# Reading a minibinder interface, variant by variant

Target, a DinB family protein from a Planctomycetales bacterium: MTTPLDTANSIEMLVDLWRDRLKAVPVGFAHSKPTADRWSISEVVGHLVDSACNNHQRFVRAQATDALEFPKYEQNDWVSAAHYRKLDWESLVTLWCEYNKLLACLIRNMPAKCLAVPCTITPYDTCTLEFLVIDYLDHLNHHLAILDARIAQQETP

Starting minibinder, 65 residues: QEYTEEQIAEFRQMGKSSVQNKMYLKRGKGKDTSELDELEEKIENMTDEEIAEMYDKGWKKKPWP

The site is mostly helical, spanning target residues from D6 to R21 and from D138 to Q153, with a nearby loop carrying R38 and W39. All structures and binding effects here are computed, with nothing measured. Mutations are always in the binder, and each variant is compared with the parent sequence, the best design so far.

## 1. What does Y24F do?

Binder Y24, in helix 1, lies against target M13 and L17 and hydrogen-bonds to the M13 backbone.

Prediction: The mutation is neutral, and the parent stays. Phenylalanine keeps the packing without the hydrogen bond, so the hydroxyl appears dispensable.

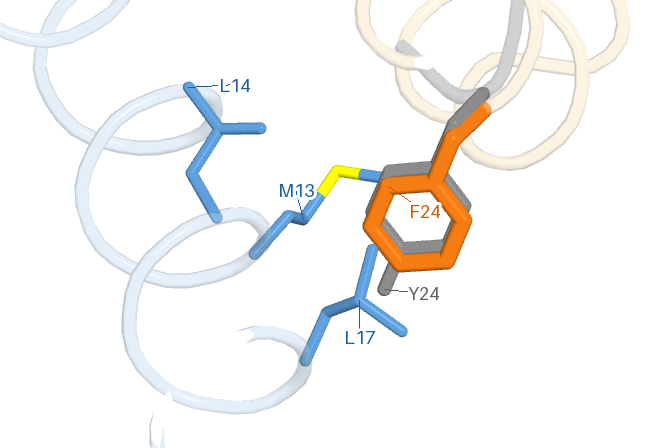
Y24F beside target M13, L14 and L17, with the old side chain gray, the new one orange and the target's residues blue. The close-ups each come from a single predicted structure, whose polar contacts are dashed; the text follows the consensus of the predictions, so the two can differ.

## 2. How does M14F fare?

Binder M14, also in helix 1, rests on target I146.

Prediction: The effect is neutral, so methionine stays. The ring also reaches target H142 and A145, but the wider contact brings no evident gain.

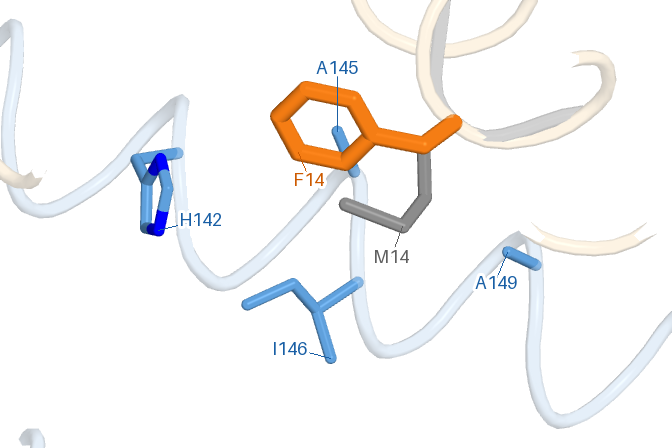
M14F with target H142, A145, I146 and A149.

## 3. What about N21Q+L25F+P65A?

Binder N21 touches target L14, and binder L25 covers target S10, M13 and L14. The binder's terminal P65 meets target Y73 and forms a backbone hydrogen bond with target R58.

Prediction: This combination is strongly deleterious. No reliable binding arrangement emerges, and no single mutation can be blamed.

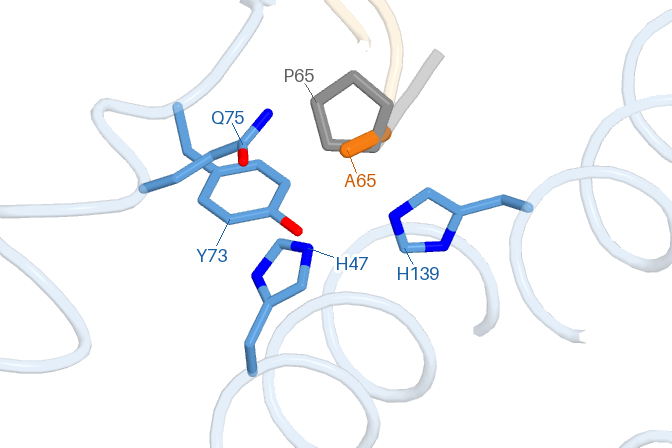
P65A with target H47, Y73, Q75 and H139.

## 4. What does Y24L change?

The parent's tyrosine spans target M13 and L17.

Prediction: Leucine is strongly deleterious, leaving the binder's placement uncertain. Since phenylalanine is tolerated, this patch probably wants a flat aromatic face as well as hydrophobicity.

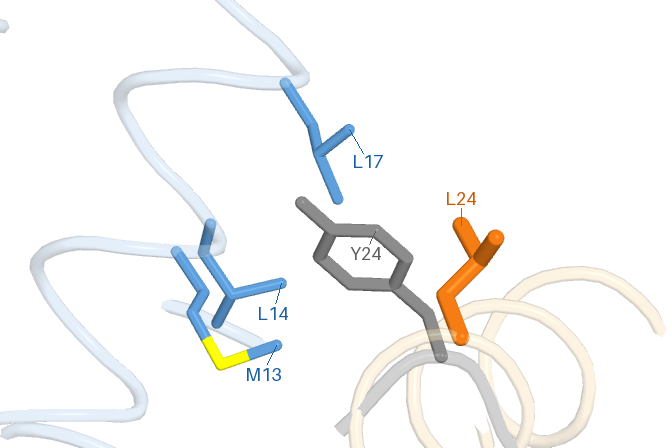
Y24L with target M13, L14 and L17.

## 5. How does Q13M+K62M+P63D fare?

Binder Q13 hydrogen-bonds to target D148 and touches A149 and A152. In binder helix 3, K62 grazes target Q75 and H142, while P63 sits against target D138, H139 and H142.

Prediction: Together these are strongly deleterious, with no dependable model of the complex. Methionine cannot replace glutamine's hydrogen bond, but that is only one possible cause.

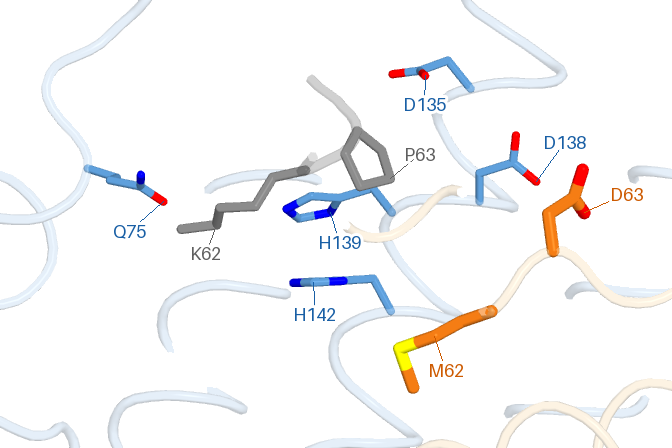
P63D and K62M laid onto the earlier design's pose, with target Q75, D135, D138, H139 and H142.

## 6. What happens with Y24W?

Binder Y24 offers both packing and a hydrogen bond to target M13.

Prediction: Tryptophan is deleterious. It retains the hydrogen bond and the contact with target L17 but no longer packs against M13, suggesting that a single ring fits better.

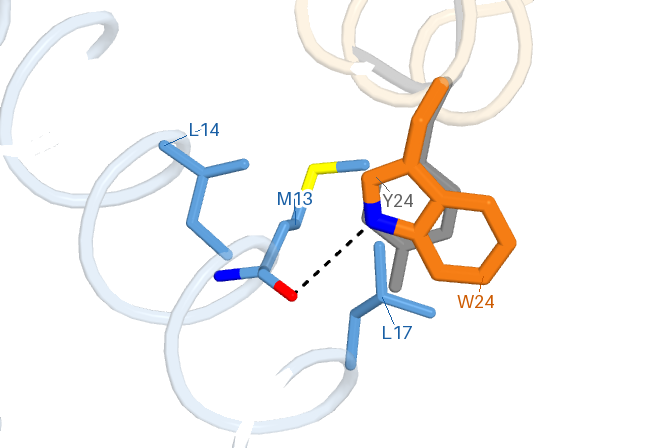
Y24W with target M13, L14 and L17.

## 7. What does Q13R do?

The binder's uncharged Q13 hydrogen-bonds to acidic target D148.

Prediction: The mutation is strongly beneficial and enters the parent sequence. Arginine forms a salt bridge with target D148, while binder S18 and N21 gain hydrogen bonds to target N141. Pairing opposite charges may help seat helix 1.

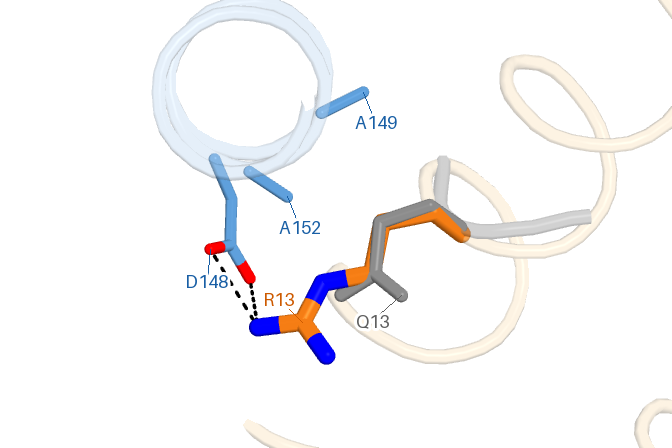
Q13R with target D148, A149 and A152.

## 8. What about M14D+K29Y+P65L?

Binder M14 contacts target I146, binder K29 hydrogen-bonds to target S10, and binder P65 meets target R58 and Y73.

Prediction: The set is strongly deleterious and yields no trustworthy complex. A charge against hydrophobic I146 could be costly, though the mutations are not separated.

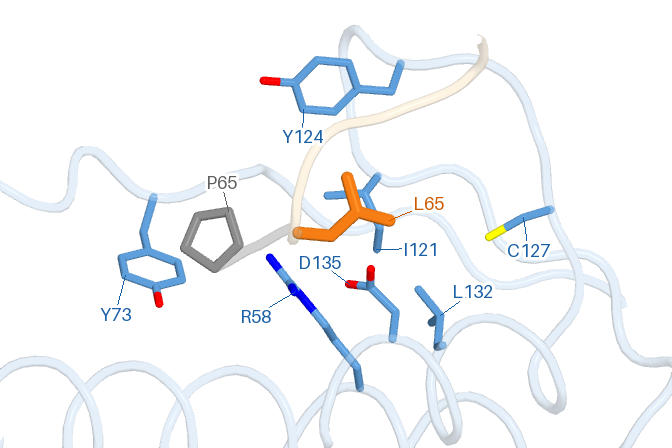
P65L with target R58, Y73, I121, Y124, C127, L132 and D135.

## 9. How does R13N fare?

Binder R13 pairs with target D148 and leans on A149.

Prediction: Asparagine is strongly deleterious. It touches only target A149, probably being too short to reach D148, and the hydrogen bonds from binder S18 and N21 to target N141 disappear.

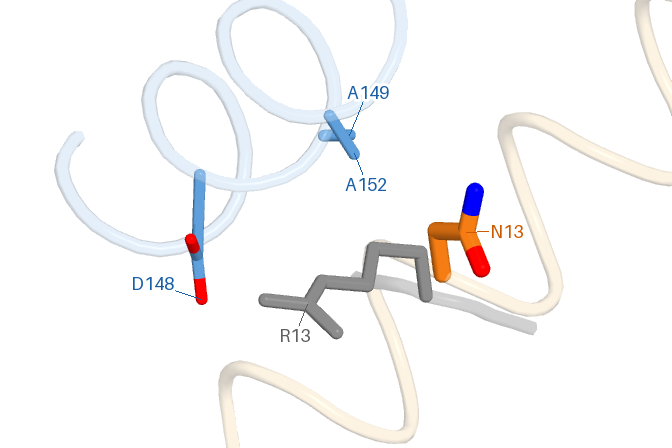
R13N with target D148, A149 and A152.

## 10. What does M14I+S17A+W59F change?

Binder M14 touches target I146. Binder S17 lies against target A145 and hydrogen-bonds to D148, while binder W59, in helix 3, covers target H142 and A145.

Prediction: The variant is deleterious. Isoleucine adds contact with target A145 and A149, but alanine cannot make serine's hydrogen bond, phenylalanine has no lasting contact, and binder R13 loses its salt bridge. Any of these changes could contribute.

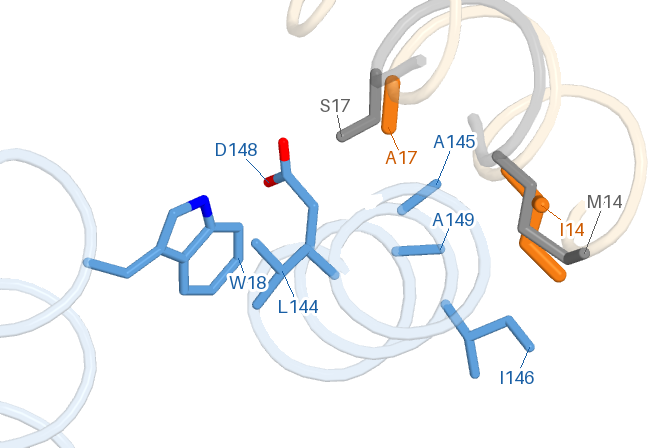
S17A and M14I with target W18, L144, A145, I146, D148 and A149.

## 11. What happens with S18Y?

Binder S18, in helix 1, hydrogen-bonds to target N141.

Prediction: Tyrosine is beneficial and is carried forward. It packs against target N141 and H142, hydrogen-bonds to D138 and has a backbone hydrogen bond with N141. The longer side chain seems to cover surface that serine leaves open.

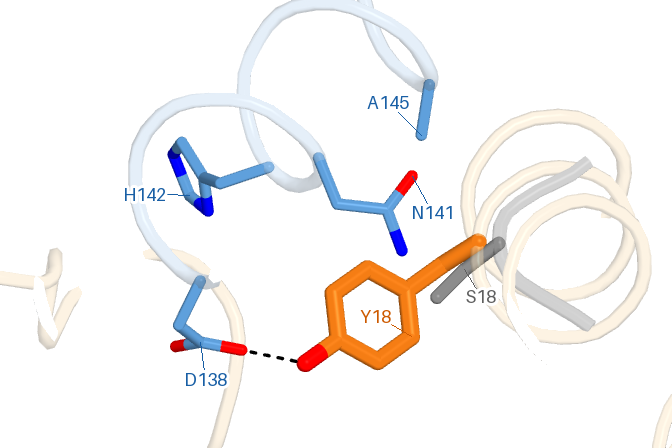
S18Y with target D138, N141, H142 and A145.

## 12. What about R13Q+L25E+K62M?

Binder R13 pairs with target D148, binder L25 covers target S10, M13 and L14, and binder K62 touches target H142.

Prediction: This trio is strongly deleterious. Glutamine reduces the salt bridge to a hydrogen bond, glutamate bonds to target S10 and N141 but leaves M13, and methionine still touches H142. Undoing Q13R probably explains part of the loss.

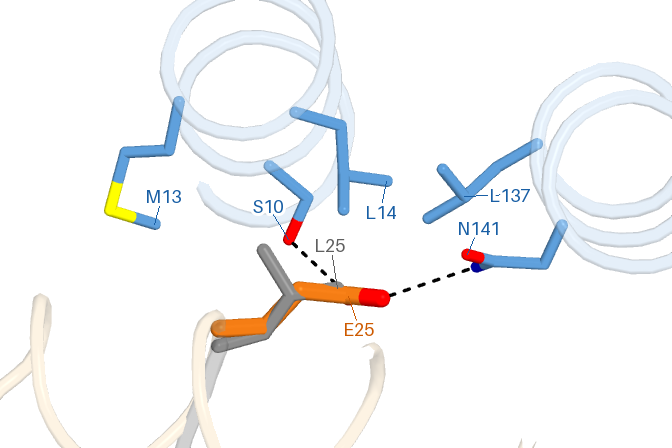
L25E with target S10, M13, L14, L137 and N141.

## 13. What does M14I do alone?

The parent's flexible methionine rests on target I146.

Prediction: The effect is strongly deleterious. Isoleucine touches target A145, I146 and A149, so lost contact is no explanation. Unlike methionine and phenylalanine, it branches next to the backbone, which may suit this helical position poorly.

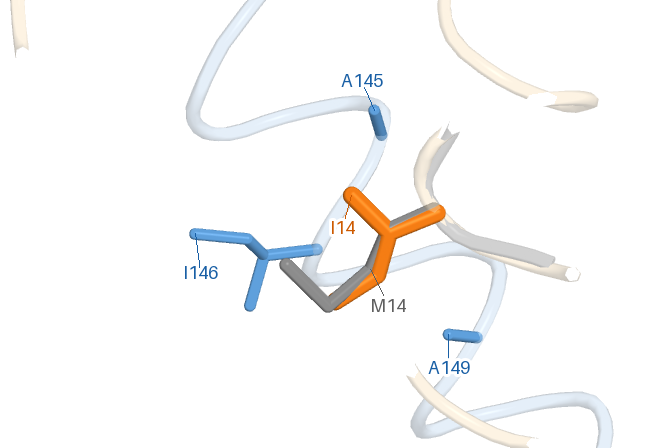
M14I with target A145, I146 and A149.

## 14. How does K22D fare?

Binder K22, in helix 1, only brushes target N141.

Prediction: Aspartate is deleterious. It makes no persistent target contact, and the interface offers little explanation. Its weak tendency to form helices might matter.

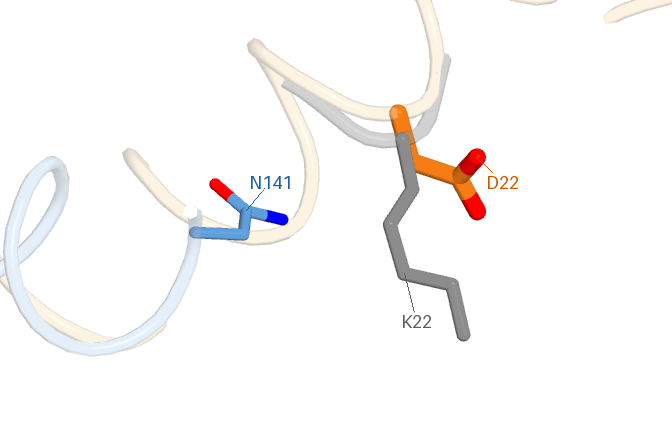
K22D beside target N141.

## 15. What does G58D+W59L+P63S change?

In binder helix 3, G58 has no regular target partner. Binder W59 covers target H142, A145 and I146, and binder P63 meets target D138, H139 and H142.

Prediction: The combination is strongly deleterious. Aspartate finds no partner, leucine makes only a backbone hydrogen bond with target H142, and serine bonds to target D138 while touching H139. Losing tryptophan's broad packing is a plausible but unisolated cause.

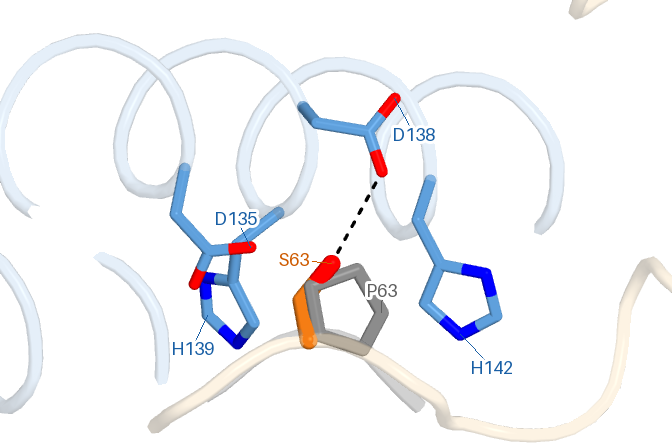
P63S with target D135, D138, H139 and H142.

## 16. What happens with K22L+K62Y+P63D?

Binder K22 skims target N141, binder K62 touches target H142, and binder P63 lies against target D138, H139 and H142.

Prediction: The set is beneficial, and all three join the parent sequence. Leucine remains peripheral, tyrosine spreads over target H139, H142 and H143, and aspartate forms a salt bridge with target R38 while touching I146. The binder's tail shifts, with P65 reaching target W39 and W64 leaving target I121 and Y124.

Aromatic packing and charge pairing may both help, but the credit cannot be divided. P63D also appears in variant 5, so its value may depend on context.

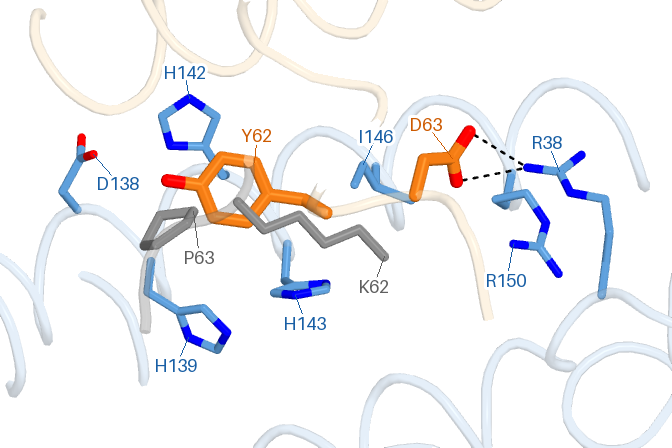
K62Y and P63D, with the old binder laid onto the new pose, beside target R38, D138, H139, H142, H143, I146 and R150.

## 17. What about S17T+Y18Q+P65R?

Binder S17 contacts target A145 and D148, binder Y18 engages target D138, N141 and H142, and binder P65 rests on target W39.

Prediction: These changes are strongly deleterious together. Threonine adds a hydrogen bond to target D148 and arginine pairs with target D135. However, glutamine lacks tyrosine's bond to target D138, and binder D63 trades target R38 for K72. The new polar contacts apparently fail to compensate.

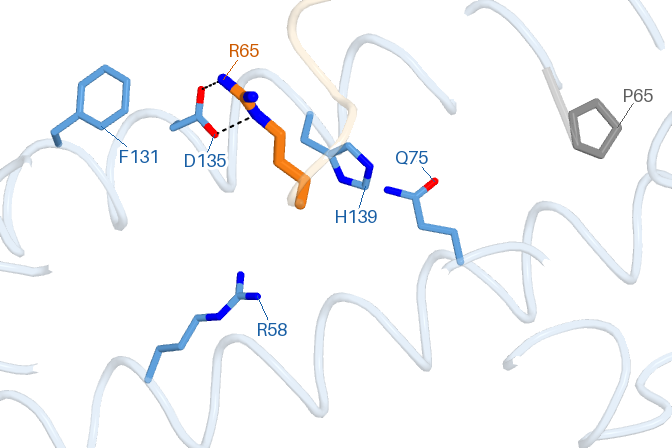
P65R, with the old binder laid onto the new pose, beside target R58, Q75, F131, D135 and H139.

## 18. What does R13K do?

Binder R13 forms a salt bridge with target D148 and packs against A149 and A152.

Prediction: Lysine is deleterious, so arginine stays. The salt bridge survives, but contact with target A152 is lost. Arginine's reach and flat guanidinium group probably matter beyond its charge.

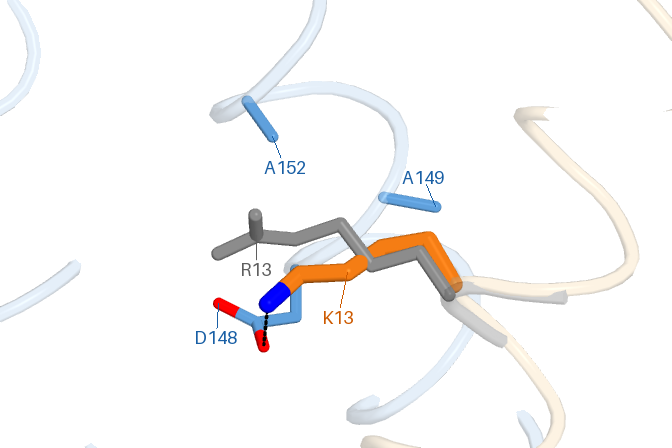
R13K with target D148, A149 and A152.

## What this target wants

The best design is variant 16, carrying Q13R+S18Y+K22L+K62Y+P63D. It is predicted to bind far better than the start, with a confidently modelled interface.

Final sequence: QEYTEEQIAEFRRMGKSYVQNLMYLKRGKGKDTSELDELEEKIENMTDEEIAEMYDKGWKKYDWP

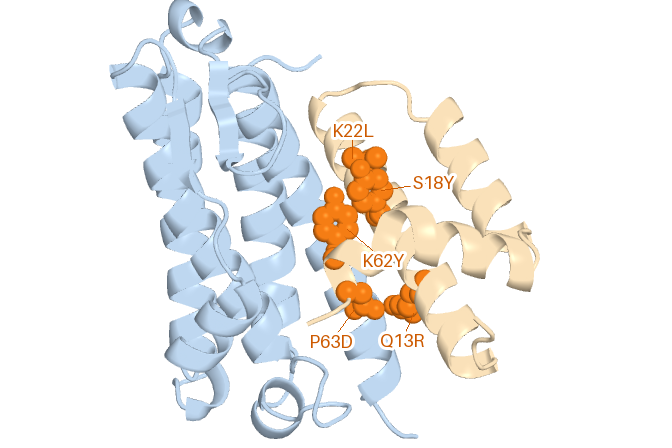
The whole final complex, with the target pale blue, the binder pale orange and side chains that differ from the start as orange spheres.

Along binder helix 1, the predictions favor arginine at 13 facing target D148, tyrosine at 18 spanning target D138, N141 and H142, and methionine or phenylalanine at 14 against target I146. Binder position 24 suits tyrosine or phenylalanine over target M13 and L17, with binder L25 packing alongside.

In helix 3, they favor W59 and Y62 around target H142 and an acidic D63 facing target R38, although these positions are tested only in combinations.

The predictions argue against shorter side chains at binder position 13, isoleucine at 14, aspartate at 22, and leucine or tryptophan at 24.